The target was UPF0102 protein OZSIB_0600, from Bacteria candidate phyla.

Target sequence: MTKTRQSLGRRGEELAAALLEGKGMVILGRNVRTRYGELDLVARDGDTVVFVEVRSRTQTAHGDPLETVSRAKQGRVTRMARWYLAAHHLPADTYCRFDVVGVVFAPGCPPQVTHVVNAFWA

Starting minibinder sequence: NNREILRKFYVELLPLLNKFMEIYKKPASEETIKEYRELLKELEELKQKVKKFSGKKSFKKLADMIDYFIESAKEALEKTEEEVEKKKQ

In silico complex, binder last:
């Protein structure tokens, strides 16, 4: 059971990374630790640095992988993005965006993968 | 190199997952049974290609992911076969 949950999370992140690469994005980092938390994936889409949250679950789990990002979460992601740019010597005015990739696994079903571009920072 | 080979296998996997999705949307029929069997053959063939590199952790993880989808498609096939058999009764 514990091993299955960890494997599910890794499967979701690997599938999300493959999806983004298939769209022409370049993966810059995986599971990037910052002072403010961990970024699941960091990618480049042209000149834009894209911070990606991967949400994986089974259909038996509660919650919608596409639920809106809370204000507290948005604040943490914003701080992590600023840290990332500074730590990697990128200009402070580098274009950034936040995407969500939801992956739902269920036995007897194909995986349901959804990519929400620019999930906040309106 | 190994990173490029791994990426190529993921590119091969994505169309098969799309095919699984397309079959899943269809009502149970003799045609969907046939399509699932073809899908399973393709997934198994891809798994065998990936297993040639299974000494590497990343390729083992991919092979495990393909196994997950093989088992999921087998369950979908069994359910489809049961539904088709019930319609004959």
């Amino acid at each position: 059971m514990t091993k299955t949950r960890q494997s599910l999370g890794r499967r979701g992140e690997e599938l999300a990374a493959a999806l983004l690469e298939g769209k022409g994005m370049v993966i810059l980092g995986r599971n990037v630790r910052t002072r403010y938390g961990e970024l699941d994936l960091v990618a480049r889409d042209g000149d834009t640095v894209v911070f990606v949250e991967v949400r994986s679950r089974t259909q038996t789990a509660h919650g919608d992988p596409l639920e809106t990002v809370s204000r507290a979460k948005q604040g943490r992601v914003t701080r992590m993005a600023r840290w990332y740019l500074a730590a990697h010597h990128l200009p402070a005015d580098t274009y950034c965006r936040f995407d969500v990739v939801g992956v739902v696994f269920a036995p007897g079903c194909p995986p349901q993968v959804t990519h929400v571009v620019n999930a906040f920072w309106a | 190199n190994n990173r490029e080979i791994l990426r190529k296998f993921y590119v091969e996997l994505l169309p098969l997952l799309n095919k699984f999705m397309e079959i899943y949307k269809k009502p149970a029929s003799e045609e969907t049974i046939k399509e699932y069997r073809e899908l399973l053959k393709e997934l198994e063939e891809l798994k065998q290609k990936v297993k040639k590199f299974s000494g590497k952790k990343s390729f083992k993880k991919l092979a495990d992911m393909i196994d997950y989808f093989i088992e999921s498609a087998k369950e979908a096939l069994e359910k489809t076969e049961e539904e088709v058999e019930k319609k004959k009764q």

All structures and outcomes here were computed rather than measured, with each effect judged by comparing predicted interfaces.

## Trial 1: F20Y and Y68K

F20Y added a hydroxyl in the binder's helix 1, and Y68K replaced a ring with a positive charge in helix 3. Neither old residue had assignable contacts, because the starting design had no reliable placement on the target. The predictions suggested that the pair might render the binder less potent at binding. The variant could not be placed either, so contacts offered no explanation. The starting design remained the template, the best design so far and the basis for the next trial.

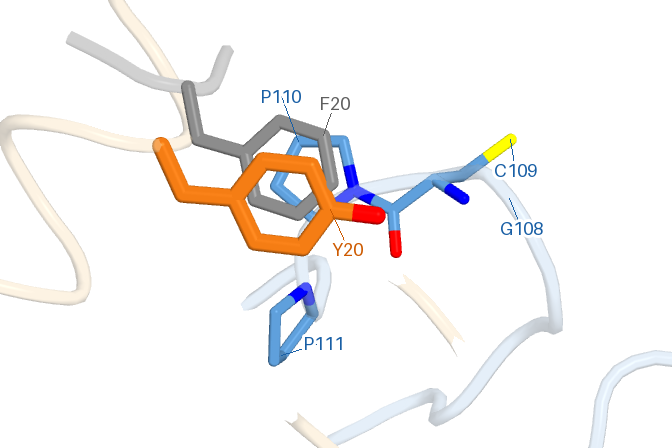
F20Y is shown with target G108, C109, P110 and P111, with the old side chain gray, the new one orange and the target's residues blue. In every panel, a dashed line is a polar contact in that particular model; the text counts only contacts that most of the models share.

## Trial 2: F20W

F20W enlarged the ring at binder position 20, where the template had no defined contacts. Adding this mutation was expected to make binding tighter. The binder now took up a clear position, with W20 against target C109, P110 and P111. Aromatic faces pack well on proline rings, and the broad indole probably gave this loop more surface to rest on than phenylalanine or tyrosine could. F20W was carried forward.

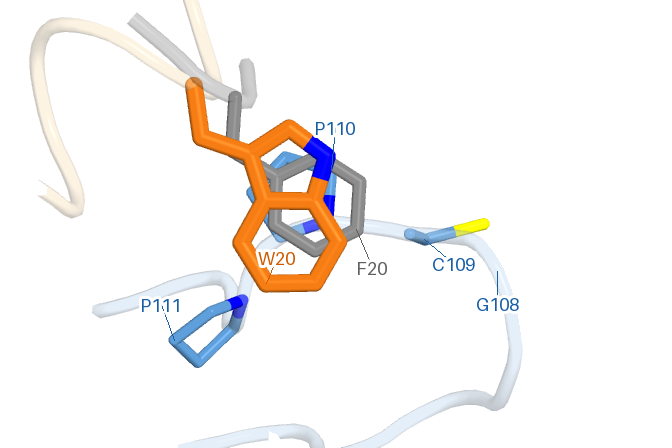
F20W is shown with target G108, C109, P110 and P111.

## Trial 3: S72F

S72F, in helix 3, replaced a serine that hydrogen-bonded to the backbone of target G108. On the predictions, I'd call it a heavy loser for binding. The binder no longer had a dependable placement. Phenylalanine could not supply the hydrogen bond, and its ring was probably too bulky to sit so near the target's backbone.

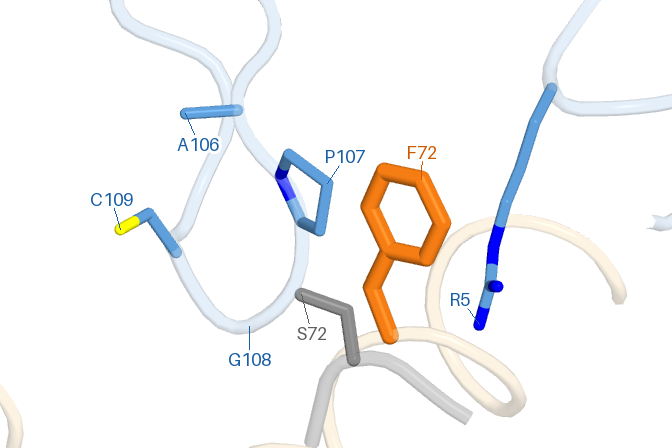
S72F is shown with target R5 and loop residues A106 to C109.

## Trial 4: Y24I and Y68F

Y24I changed a helix 1 tyrosine lying against target C109 and P110, while Y68F changed one resting on target F105. By the model's reckoning, the variant was a weaker binder than the template. I24 touched P110 but not C109, and F68 touched target L8 as well as F105. Poorer coverage of the loop or the missing hydroxyl at 68 may have been responsible, but the trial could not separate them.

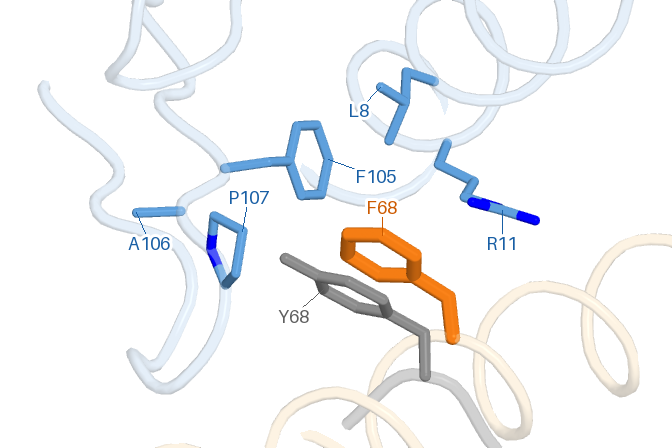
Y68F is shown with target L8, R11, F105, A106 and P107.

## Trial 5: Y24H

Y24H put a smaller, more polar ring where the binder's tyrosine met target C109 and P110. The modelling indicated that it might leave the binder about as potent as the template. H24 kept both partners, suggesting that another flat ring could serve here. Elsewhere, binder Y10 gained contact with target A18, and binder R7 lost its salt bridge to target E21. The template kept Y24.

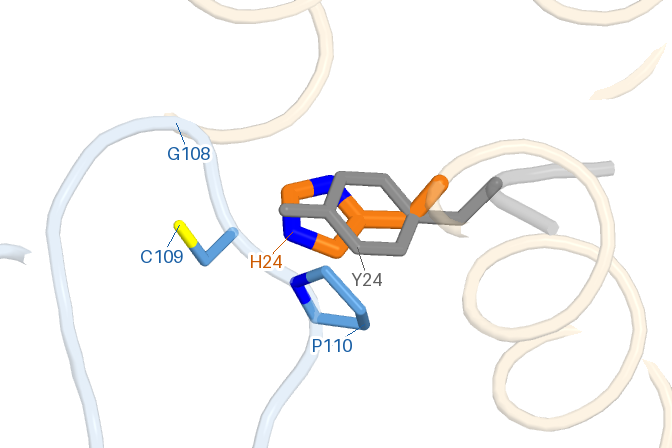
Y24H is shown with target G108, C109 and P110.

## Trial 6: R3E

R3E reversed a charge near the start of helix 1, where the arginine had no consistent contact with the target. Adding it was predicted to make binding essentially no different. E3 found no lasting partner either, so the position probably lay too far outside the interface for its charge to matter. The mutation was not kept.

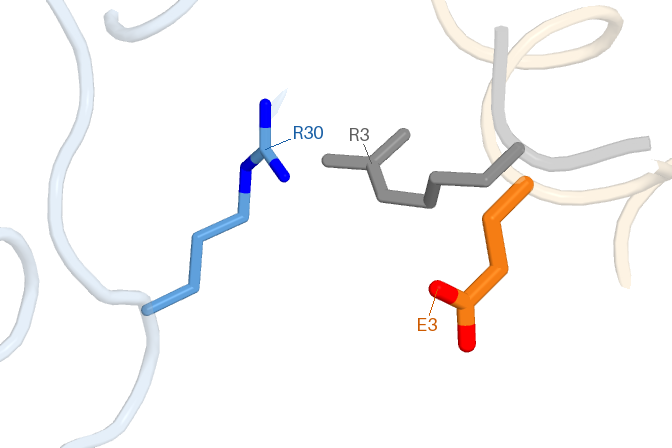
R3E is shown with target R30.

## Trial 7: M21T and S72A

M21T shortened a helix 1 side chain that lay on target P110, and S72A removed the hydroxyl bonded to target G108. I'd call the pair a predicted loser for binding. T21 only grazed target P110 and P111, and A72 only grazed target G108 and C109. Both packing and a hydrogen bond had been given up, and either loss could have explained the result.

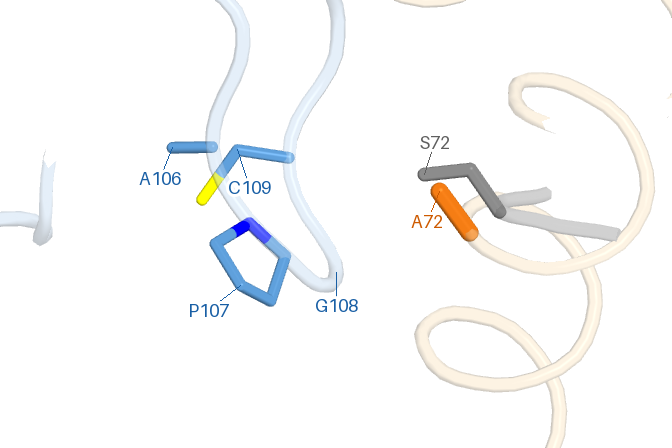
S72A is shown with target A106, P107, G108 and C109.

## Trial 8: L17E and Y68F

L17E put an acid in place of a helix 1 leucine that touched target P111. With it came Y68F, at the ring contacting target F105. By the model's reckoning, this variant was a far weaker binder than the template. It could not be positioned with confidence. Burying a charge against proline was the likelier cause, since the variant carrying Y68F in trial 4 had stayed in place, though neither mutation was tested alone.

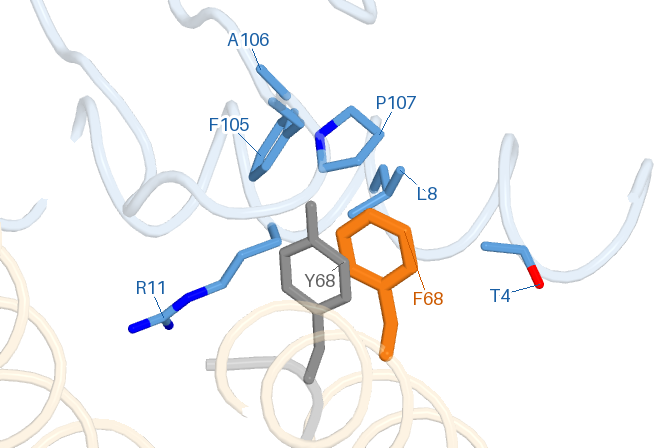
Y68F is shown with target T4, L8, R11 and F105 to P107.

## Trial 9: Y10R

Y10R placed a positive charge in helix 1, where the tyrosine had leaned on target E14. The predictions suggested that it might render the binder far more potent than the template. Binder R10 formed salt bridges with target E14 and E21 and lay across A18 between them. Arginine's length and charge apparently suited this acidic helix face well enough to outweigh repulsion from nearby target R30.

Binder V11 also gained contact with target E21, and binder L62 and M65 with target E14, while binder R7 lost its salt bridge to E21. Y10R joined F20W in the template.

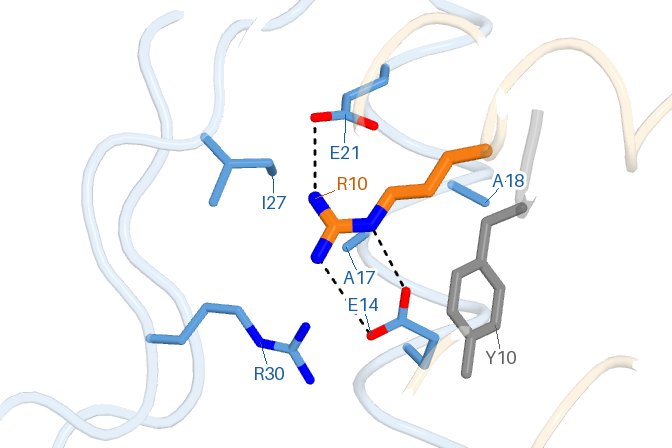
Y10R is shown with target E14, A17, A18, E21, I27 and R30.

## Trial 10: L17M

L17M exchanged the binder's branched leucine on target P111 for an unbranched, more flexible side chain. Adding it was expected to make binding weaker. M17 still touched P111, so the contacts alone did not explain the drop. Together with trial 8, the result hinted that this site favored leucine's shape as well as its nonpolar character.

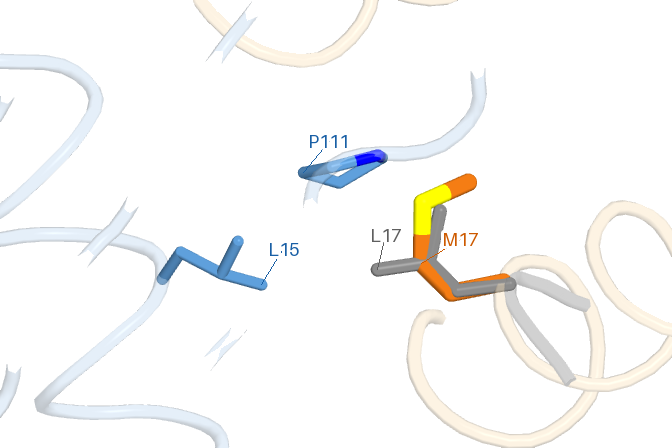
L17M is shown with target L15 and P111.

## Trial 11: K61E and F69Y

In helix 3, K61E reversed the charge of a lysine that only brushed target E14, and F69Y added a hydroxyl to a ring set against target F105 and P111. Going by the model, I'd call this pair a loser for binding. E61 sat near the similarly charged E14, while Y69 kept the old ring's partners. Charge repulsion and a polar group in a nonpolar site were both plausible costs.

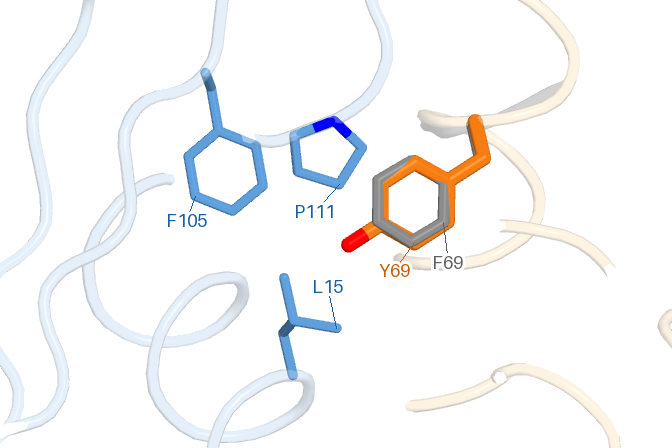
F69Y is shown with target L15, F105 and P111.

## Trial 12: Y68M

Y68M removed a binder ring that, in the current template, contacted both target R11 and F105. By the model's reckoning, the variant bound more weakly than the template. M68 reached the same residues, but binder L62 lost contact with target E14. A rigid, flat tyrosine may have seated helix 3 against the arginine and phenylalanine better than a flexible chain did.

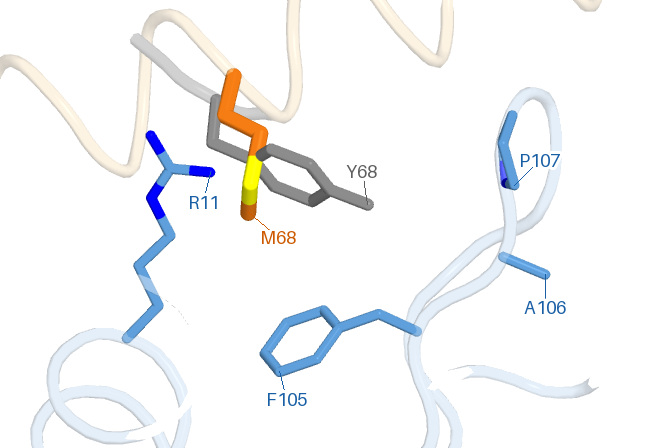
Y68M is shown with target R11, F105, A106 and P107.

## Trial 13: S72L

S72L substituted a larger, nonpolar side chain for the serine bonded to the backbone of target G108. The modelling indicated that it might make the binder far less potent than the template. L72 made only glancing contact with target A106 to C109. Binder F69 picked up target L15, and binder M65 lost target R11. As with phenylalanine, the likely problem was extra bulk combined with a missing hydrogen bond.

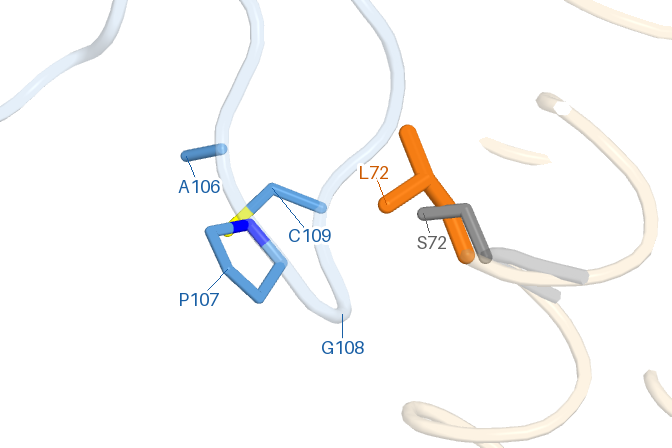
S72L is shown with target A106, P107, G108 and C109.

## Trial 14: E75K

E75K reversed a charge in helix 3, where the glutamate scarcely reached target P107 and G108. Adding it was predicted to leave binding much the same. K75 was just as marginal. Neither target residue carried a charge, which probably explained the indifference, and the template kept E75.

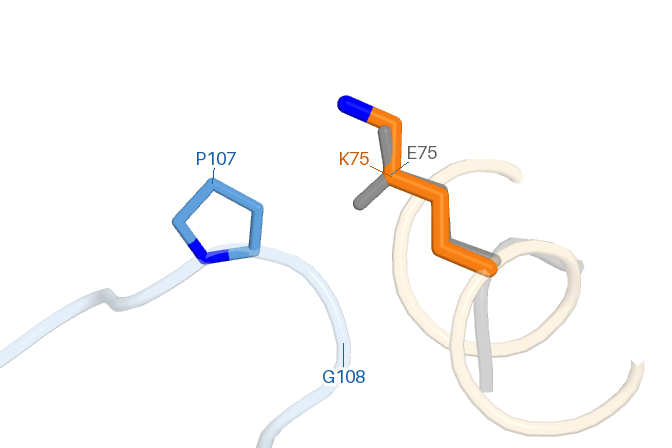
E75K is shown with target P107 and G108.

## Trial 15: F69D

F69D replaced the binder ring lying against target F105 and P111 with a short acid. I'd call it a predicted loser for binding, by a wide margin. No reliable bound arrangement remained. Aspartate probably left a gap in the nonpolar packing and brought a charge that was costly to take out of water.

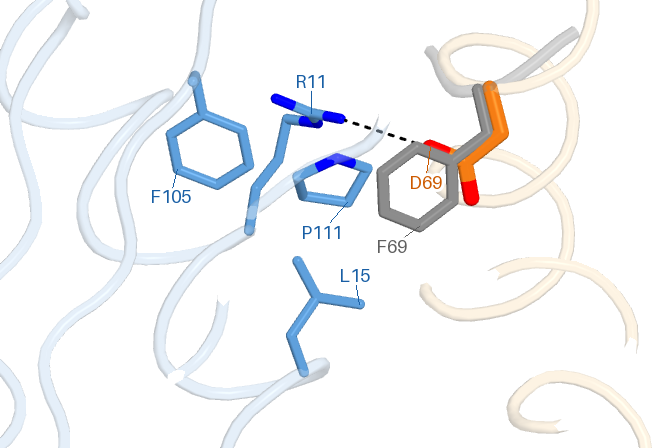
F69D is shown with target R11, L15, F105 and P111.

## Trial 16: V11M

V11M lengthened a helix 1 side chain that rested on target E21. By the model's reckoning, the variant was about as good a binder as the template. M11 touched neighboring target G22 instead, apparently trading one modest contact for another. The template kept V11.

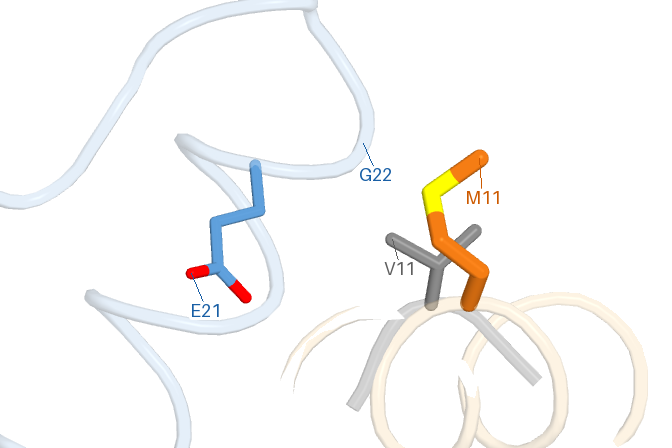
V11M is shown with target E21 and G22.

## Trial 17: M65P

M65P put proline into helix 3, where methionine had stretched across target R11, E14 and L15. The predictions suggested that it might render the binder less potent than the template. P65 retained R11 and E14 but not L15, and binder L62 also lost its contact with E14. Proline's short reach probably contributed, as may its inability to donate a helical backbone hydrogen bond.

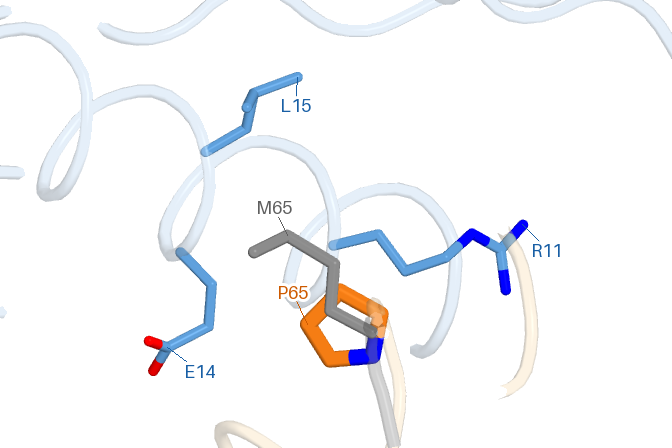
M65P is shown with target R11, E14 and L15.

## Trial 18: R7T and K61D

R7T shortened a helix 1 arginine that still touched target E21 but no longer formed a salt bridge with it. K61D replaced the lysine that skimmed target E14. Adding both mutations was expected to make binding tighter. T7 lay against E21 and hydrogen-bonded to it, while D61 formed salt bridges with target R10 and R30, despite being close to the negative E14.

Glutamate at 61 had made no such bridges in trial 11, so the geometry of the shorter acid may have mattered. Both trials included another mutation, however, and the gain could be credited only to the pair. Both mutations were carried forward.

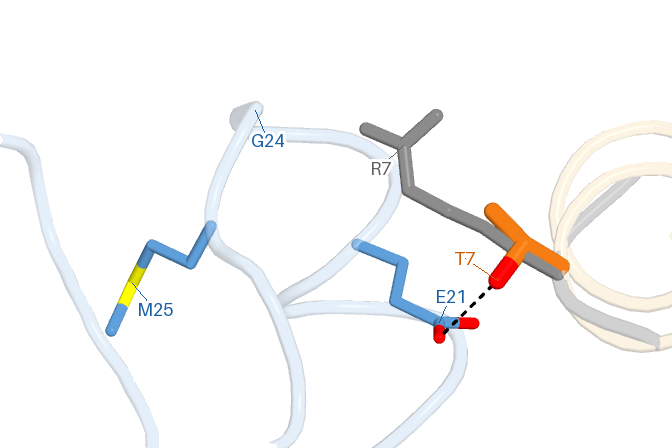
R7T is shown with target E21, G24 and M25.

## The final design

The best design overall came from trial 18 and carried R7T, Y10R, F20W and K61D. It was predicted to bind far better than the starting design, through a confidently modelled interface.

Final sequence: NNREILTKFRVELLPLLNKWMEIYKKPASEETIKEYRELLKELEELKQKVKKFSGKKSFKDLADMIDYFIESAKEALEKTEEEVEKKKQ

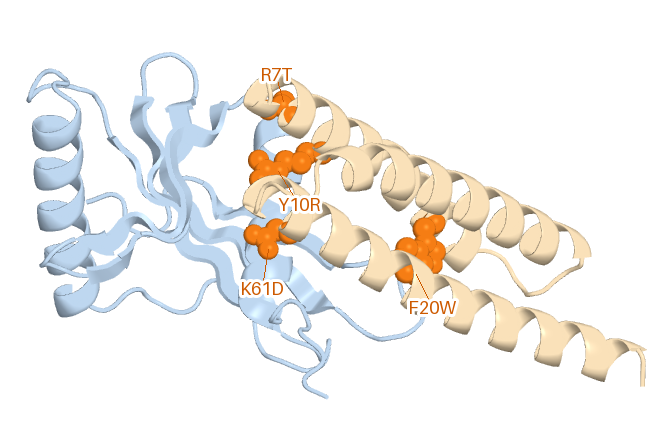
The whole final complex is shown with the target pale blue, the binder pale orange and the side chains that differ from the start as orange spheres.

## What the target wanted from a binder

Around target F105 and the proline-rich loop after it, the predictions favored close, mostly nonpolar packing. Helix 1 supplied the large ring of W20, supported by L17, M21 and a ring at 24, where histidine did about as well as tyrosine. Helix 3 supplied aromatic Y68 and F69 against F105, with small residues beside target G108: S72 for its hydrogen bond and A76 for packing.

Along the target's helix, the predictions favored matched polar groups. Binder R10 bridged target E14 and E21, while binder T7 and D61, tested only together, engaged target E21 and target R10 and R30 respectively. Nonpolar binder L14 covered target A18 and L19, and the long side chain of binder M65 reached target L15.

The predictions disfavored bulk at binder position 72 and an acid at 69 most strongly, and probably an acid at 17 too. Proline at 65 and methionine at 17 or 68 also fared worse, whereas the mutations tried at 3, 11 and 75 made little predicted difference.